# Mutating a nanobody against a PAS domain-containing protein

The target was a PAS domain-containing protein from Polaribacter, and the sequence used may be just one domain of it. The site was a mostly helical surface, bordered by loops and a little strand, where hydrophobic side chains lay among charged and polar ones.

Target sequence: MKALVLKSKQLLLTFSSLEKNHKLLTYISLLILTTSTYFLRNNSEILKIKFAALKERNRGVKQSMLIFNKNYESFPLPVWQKVKRGEQFILQYVNNAFVEQFGHSFDNDRYNLIGKNNFEAFPKKIAQKYYENDIVVSISGGSVESFPQFVDKNGITQNIKVLKWREIIKNKDTLVYGMVKEVLPLKTNQ

The binder was a 120-residue nanobody (VHH), numbered here sequentially along the chain rather than by an antibody scheme.

Starting sequence: QVQLQESGGGLVQPGGSLRLSCAASGSLSDVLAAGWYRQTPGNQRELVATITSGDLTAYADSLKGRFTISRENAENTVYLQMNSLKPEDTAIYYCKYALLPPGGTLRAYWGQGTQVTVSS

Folding the sequences together gives this model.
């Protein structure tokens, strides 16, 4: 009789301890879940705010670029503008005619190309020739006419007649402009 | 790493000539351009001349016809021939290489500089 009562007491204490541990684990789990959910939601809201601010700044920069180059935007020949940054020439603007002529290589979205250097935007051999001409133009005070190559939508290398010139903006930026004067037909050189 | 060794500087009288050379060694992949710059005390480095891997050359306007940049076909050495030297040409002359390493980011490497002094 006494041994059975002692066993029952031990069982009750064990059951109470298990129940207490289950309640404690439940409260800890709920605390972790609510804290994690709050943290994830708060970080998500911060990221949404930062993304919206970045998107609006990006829109403002794009609009300012178009306003700065408004005289080129409707010009009927392809025009582009690069800025010299250290040893690189970074594409900063292309006009609508450039997008119409060459848009196949960047999904007809000029912003897939803007911000890239020649080696990020074009095949290495072609990019190297573009870079050599950009160097010469950036140093020389006059305009330079050349016959560079580009690869068309069919993978065929073509020659174009290009005029390049530079403009030095007060406080140091060198801008390199290019314009396609003439596109040679596919029959000219394979 | 890329290492540049300039030589050919020194003291010369006005109207004299010097030939600077810059030998490059190390990991020289995809050299795109090389050139010469000069610096006087209290001023920024100014471009003197550049030559591309395709042998296109360009010169600062103020140096018209007096200086000639060239390179050896092996692309490891670039030269600056300086003729009709004037006291105003006194400066430290630096060579620079522009390389495209793997990964597509252009880098400039600079020499230590060589002194050119033009005085009577």
């Amino acid at each position: 009789m006494k041994a059975l009562v002692l066993k029952s007491k031990q069982l009750l204490l064990t059951f109470s301890s298990l129940e207490k541990n289950h309640k404690l684990l439940t409260y800890i789990s709920l605390l972790i879940l609510t804290t994690s959910t709050y943290f994830l939601r708060n970080n998500s809201e911060i990221l949404k705010i930062k993304f919206a601010a970045l998107k609006e700044r990006n829109r403002g920069v794009k609009q300012s670029m178009l306003i700065f180059n408004k005289n080129y935007e409707s010009f009927p020949l392809p025009v582009w503008q690069k800025v010299k940054r250290g040893e690189q020439f970074i594409l900063q603007y292309v006009n609508n005619a450039f997008v119409e002529q060459f848009g196949h290589s960047f999904d007809n979205d000029r912003y897939n190309l803007i911000g890239k250097n020649n080696f990020e935007a074009f095949p290495k051999k072609i990019a190297q020739k573009y870079y050599e001409n950009d160097i010469v133009v950036s140093i020389s005070g006059g305009s330079v006419e050349s016959f560079p190559q580009f690869v068309d939508k069919n993978g065929i290398t073509q020659n174009i007649k290009v005029l390049k010139w530079r403009e030095i903006i007060k406080n140091k930026d060198t801008l390199v402009y290019g314009m396609v004067k003439e596109v040679l037909p596919l029959k000219t050189n394979q | 790493q890329v290492q540049l060794q300039e030589s050919g500087g020194g003291l010369v009288q006005p109207g004299g000539s010097l030939r600077l050379s810059c030998a490059a060694s190390g990991s020289l992949s995809d050299v795109l351009a090389a050139g010469w710059y000069r610096q006087t005390p209290g001023n920024q480095r100014e471009l003197v001349a550049t030559i591309t891997s395709g042998d296109l050359t360009a010169y600062a306007d103020s140096l018209k016809g007096r200086f000639t940049i060239s390179r050896e076909n092996a692309e490891n050495t670039v030269y600056l021939q300086m003729n009709s030297l004037k006291p105003e040409d006194t400066a430290i002359y630096y060579c620079k290489y522009a390389l495209l390493p793997p990964g597509g980011t252009l880098r400039a490497y600079w020499g230590q500089g060589t002194q050119v002094t033009v005085s009577s």

Every structure and binding outcome here was computed from models of the interface, not measured.

In the starting model, the binder's CDR1 set L32 against target F119, Q128 and Y131, while its D30 formed a salt bridge with target K124. CDR2 gathered around target E132 and, with framework L47, covered target I139. CDR3 reached target E87, Q88, F119 and Y131. All mutations were in the binder, and each round was compared with the parent, the best design up to that point.

## Round 1: G54N

G54N, in CDR2, was predicted to bind far worse. The glycine had hydrogen-bonded to target E132 through its backbone, and the mutant could not be placed on the target with confidence. Glycine allows backbone angles that are difficult for other residues, so the substitution may have disturbed the loop. The starting design remained the parent.

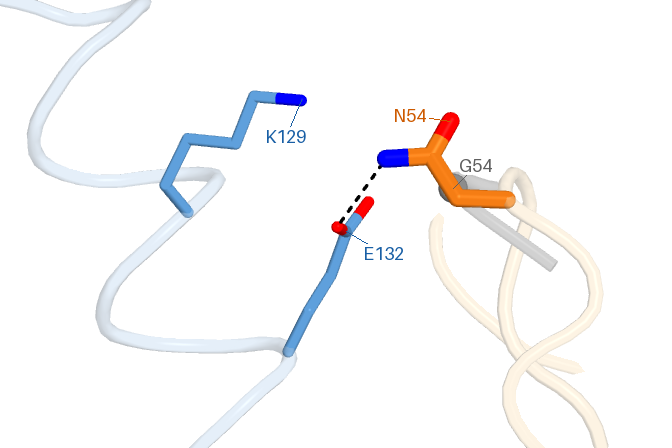
G54N beside target K129 and E132, with the old side chain in gray, the new one in orange and target residues in blue. The close-ups each come from a single predicted structure, whose polar contacts are dashed; the text counts only contacts that most of the models share.

## Round 2: Y59M

With Y59M, also in CDR2, the nanobody was predicted to bind worse, and the mutation was dropped. The tyrosine had only grazed target I139, yet the methionine variant had no reliable binding orientation. So slight a contact hardly explained the loss. Perhaps the ring supported the nanobody's own structure in a way a flexible chain could not.

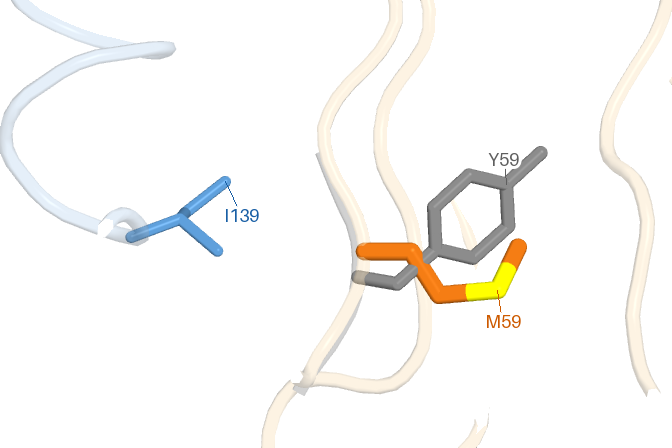
Y59M shown with target I139.

## Round 3: S53G

S53G left predicted binding about the same. This CDR2 serine had hydrogen-bonded to target Q128 and E132, whereas glycine only brushed E132. Those bonds apparently contributed little overall, as can happen when water is an equally good partner. With nothing gained, the parent kept its serine.

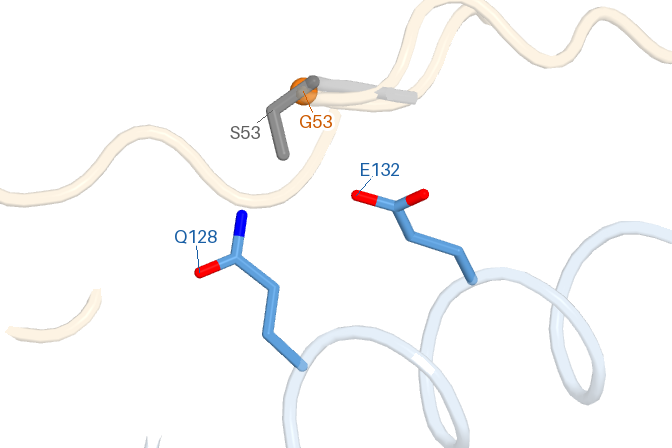
S53G shown with target Q128 and E132.

## Round 4: A98V, G104A and T105R

The CDR3 mutations A98V, G104A and T105R were together predicted to bind far better. A98 had only skimmed target E87 and Y131, and the larger valine sat against E87. Position 104 had no consistent target contact as either glycine or alanine, and R105, like the threonine before it, just reached target Q88.

Valine may have filled spare room, alanine may have stiffened the loop, and arginine may have suited a region bearing glutamates. The contacts changed too little to explain so large a gain, however, and no single mutation could be credited. The triple mutant became the parent.

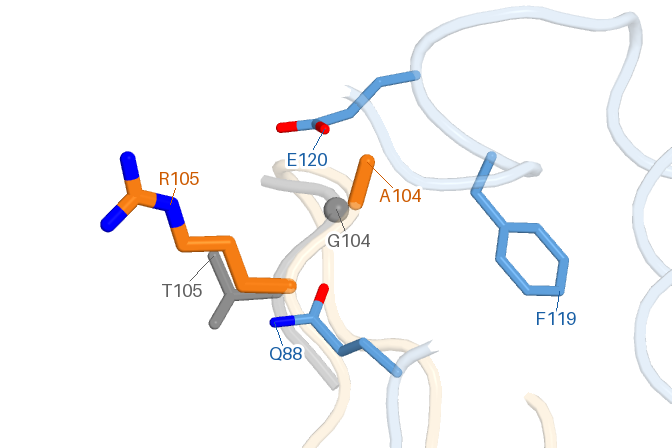
T105R and G104A shown with target Q88, F119 and E120.

## Round 5: A58I, Y59I and V98L

Combining A58I and Y59I in CDR2 with V98L in CDR3 gave a design predicted to bind far worse. In the parent, A58 rested against target I139, Y59 lay at that residue's fringe, and V98 met target E87. The variant yielded no dependable complex and was discarded. Crowding at 58 or 98 and loss of the ring at 59 were all plausible causes, but could not be separated.

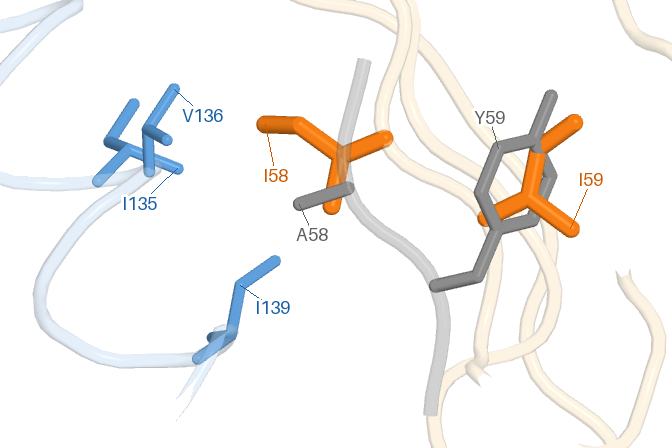
A58I and Y59I shown with target I135, V136 and I139.

## Round 6: A108I

The CDR3 mutant A108I was predicted to bind worse and was not kept. Both alanine and isoleucine lay against target E87, so the extra bulk found no new partner. The contacts did not show the cause, though a larger hydrophobic group beside a carboxylate may have hindered its hydration.

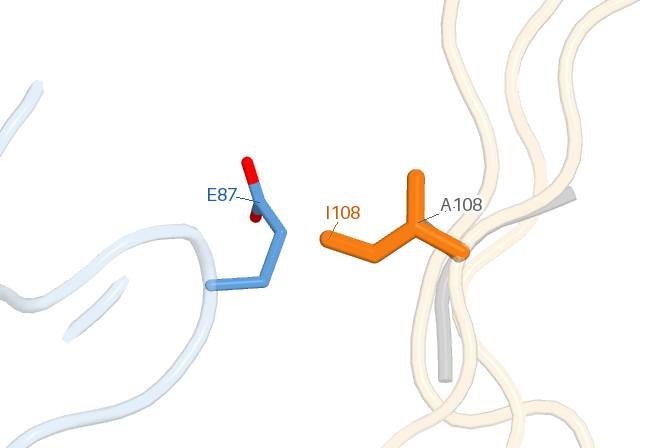
A108I shown with target E87.

## Round 7: A58L

A58L, in CDR2, was likewise predicted to bind worse. Leucine gave up the alanine's contact with target I139 and met I135 and V136 instead. Elsewhere, binder L32 lost touch with target Q128, and binder S53 lost its hydrogen bond to target E132. Although leucine suited this hydrophobic patch chemically, its size seems to have shifted the nanobody's seating. Alanine stayed.

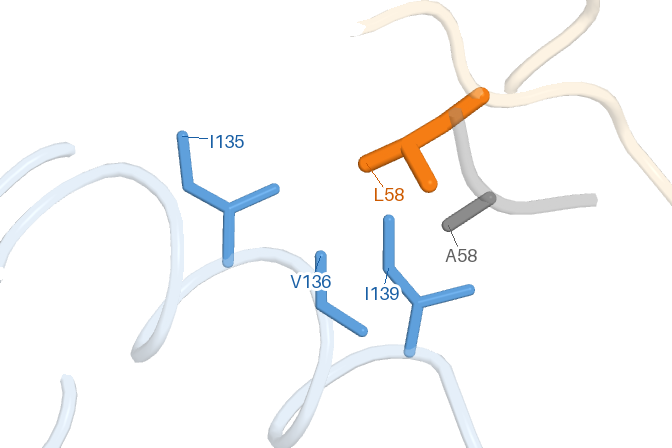
A58L shown with target I135, V136 and I139.

## Round 8: L32I, G54E and L100P

A design carrying L32I, G54E and L100P, one in each CDR, was predicted to bind far worse. I32 retained the leucine's contacts with target F119, Q128 and Y131. E54 lay against target K129 and E132, forming a salt bridge with the lysine but bringing its negative charge close to the glutamate, and the glycine's backbone hydrogen bond was gone. L100 had reached target F119 and K124 in the parent, while proline kept only K124.

Binder A104 also gained contact with target E120, and binder L56 came away from target E132. Charge repulsion and poorer coverage of F119 may have outweighed the new salt bridge, though neither was tested alone. The parent was unchanged.

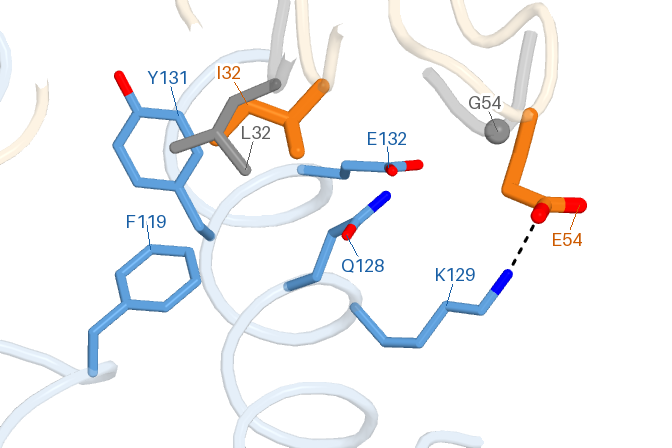
L32I and G54E shown with target F119, Q128, K129, Y131 and E132.

## Round 9: A33S, T52K and A58T

A33S in CDR1, together with T52K and A58T in CDR2, was predicted to bind far worse. Previously, A33 had lightly touched target I135, T52 had nestled against target E132 and hydrogen-bonded to it, and A58 had met target I139. The variant's placement was uncertain, and it was set aside. Lysine might seem a natural partner for E132, but may have been too long here. The other mutations put hydroxyls near hydrophobic residues, which could also have contributed.

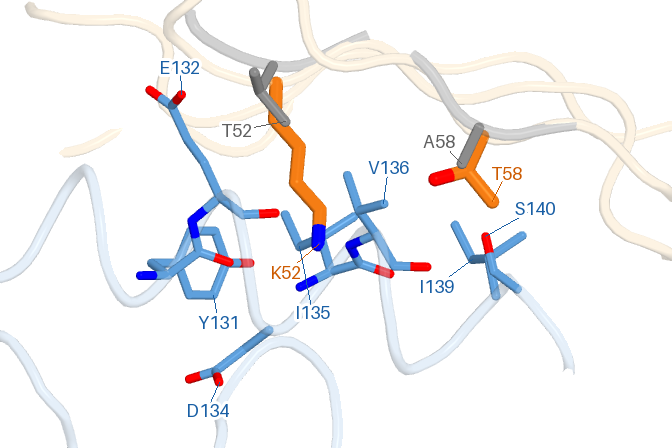
T52K and A58T, with the variant laid onto the parent's pose, shown with target Y131, E132, D134, I135, V136, I139 and S140.

## Round 10: A104L

Predicted binding was essentially unchanged by A104L in CDR3. Where alanine had made no lasting contact, leucine lay against target F119 and E120, and its backbone hydrogen-bonded to target N117. Meanwhile, binder T52 lost its hydrogen bond to target E132. The gains and the loss may have cancelled, and the parent retained alanine.

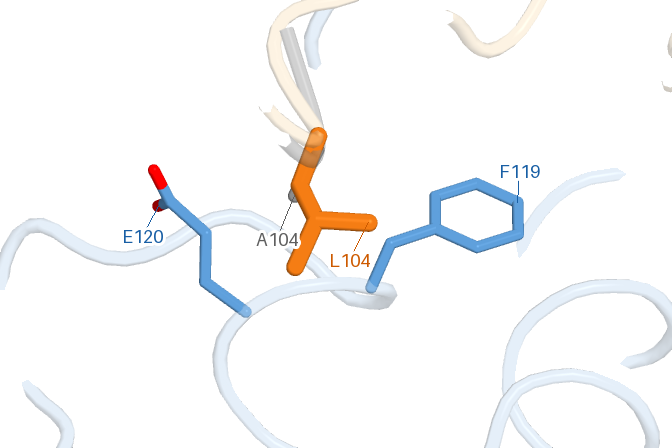
A104L shown with target F119 and E120.

## Round 11: G54N

G54N, now on the parent from round 4, was predicted to bind worse. This time the complex could be interpreted: asparagine touched target E132 and hydrogen-bonded to it, but binder T52 lost its own bond to that residue. With round 1, this suggested that a side chain at 54 upset how CDR2 fitted around E132. Glycine was kept.

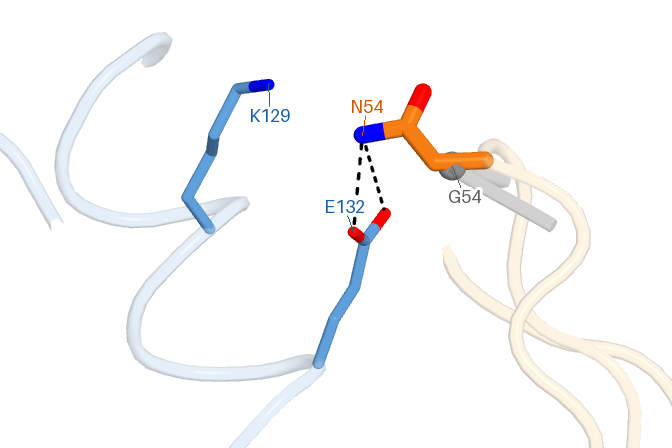
G54N shown with target K129 and E132.

## Round 12: Y59F

The CDR2 variant Y59F was predicted to bind about as well as the parent and did not replace it. Phenylalanine made the same glancing contact with target I139 as tyrosine. Set beside the poorer methionine variant, this suggested that the aromatic ring mattered and its hydroxyl did not.

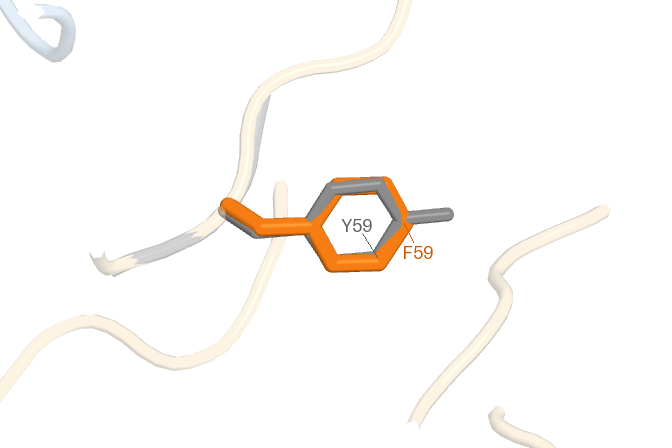
Y59F, with no target residue close enough to be drawn.

## Round 13: T52V

T52V, in CDR2, was predicted to bind far worse and was rejected. Valine still met target E132 and also reached I135, but could not make the threonine's hydrogen bond. Binder L56 lost its contact with E132 too.

The two side chains are nearly the same shape, so this pointed to the hydroxyl. The bond had also vanished in rounds 10 and 11 at less cost, so the larger penalty may have come from pressing a purely nonpolar group against the carboxylate.

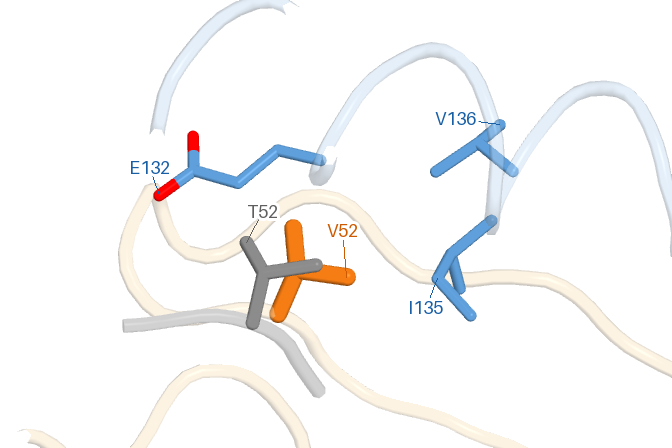
T52V shown with target E132, I135 and V136.

## Round 14: L106P

With L106P in CDR3, the nanobody was predicted to bind better. Proline kept the leucine's contacts with target E87, F119 and Y131 and gave up Q88, while binder V98 gained contact with target Y131. Proline restricts the backbone and sits well against aromatic rings, so it may have steadied the loop and let the valine settle closer. This variant became the parent.

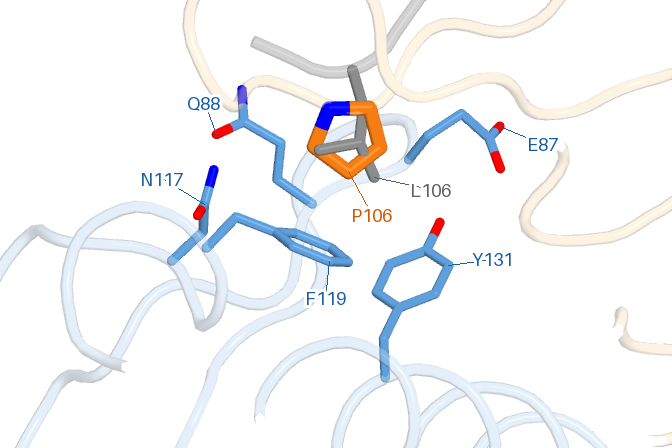
L106P shown with target E87, Q88, N117, F119 and Y131.

## Round 15: D30N, L32E and G54N

D30N and L32E in CDR1, combined with G54N in CDR2, were predicted to bind far worse, and none was kept. No trustworthy arrangement of the complex emerged. D30N removed the charge that had paired with target K124, and L32E put a carboxylate where leucine had met target F119, Q128 and Y131. G54N, which altered the glycine bonded to target E132, had already been unfavorable alone, so the cost of the CDR1 mutations remained unknown.

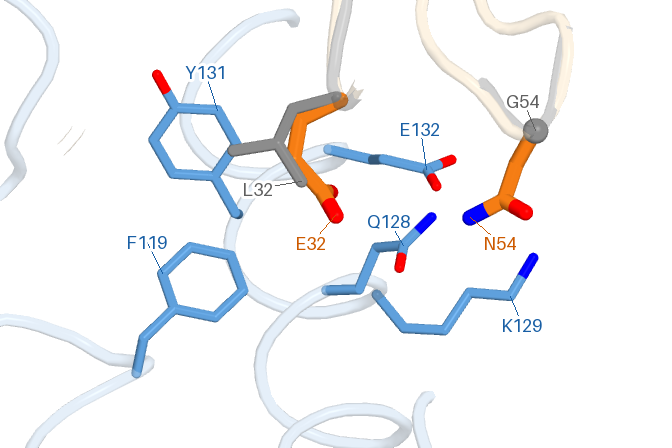
L32E and G54N, with the variant laid onto the parent's pose, shown with target F119, Q128, K129, Y131 and E132.

## The resulting design

The best design came from round 14 and carried A98V, G104A, T105R and L106P, all in CDR3.

Final sequence: QVQLQESGGGLVQPGGSLRLSCAASGSLSDVLAAGWYRQTPGNQRELVATITSGDLTAYADSLKGRFTISRENAENTVYLQMNSLKPEDTAIYYCKYVLLPPGARPRAYWGQGTQVTVSS

It was predicted to bind far better than the start, with a confidently modelled interface. In this model, binder R105 formed a salt bridge with target E120, and binder A104 touched target F119 and made a backbone hydrogen bond to N117. These contacts had not been evident when the two mutations were introduced.

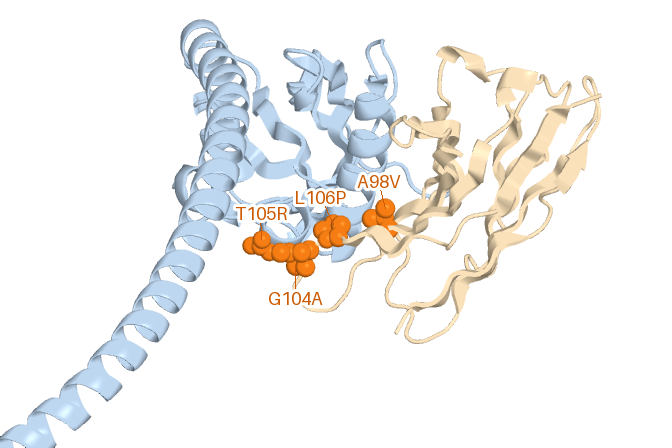
The whole final complex, with the target in pale blue, the binder in pale orange and the side chains that differ from the start as orange spheres.

## What this target wants from a binder

Around target E132, the predictions favored a small hydroxyl-bearing residue at binder position 52 and glycine at 54, while the serine at 53 was dispensable. Near target I139, they favored a small residue at 58 and an aromatic ring at 59, with binder L47 and T50 completing the cover.

Target F119 and Y131 were best matched by nonpolar side chains: binder L32, V98, L100 and P106, with only the proline's benefit shown in isolation. Binder D30, K96 and R105 supplied opposite charges for target K124, E87 and E120, respectively, though none was tested alone.

The predictions argued against extra bulk at binder positions 58 and 108, a nonpolar replacement at 52, and asparagine or probably glutamate at 54. Overall, they favored preserving the fit of CDR2 and refining CDR3 against the target's aromatic patch.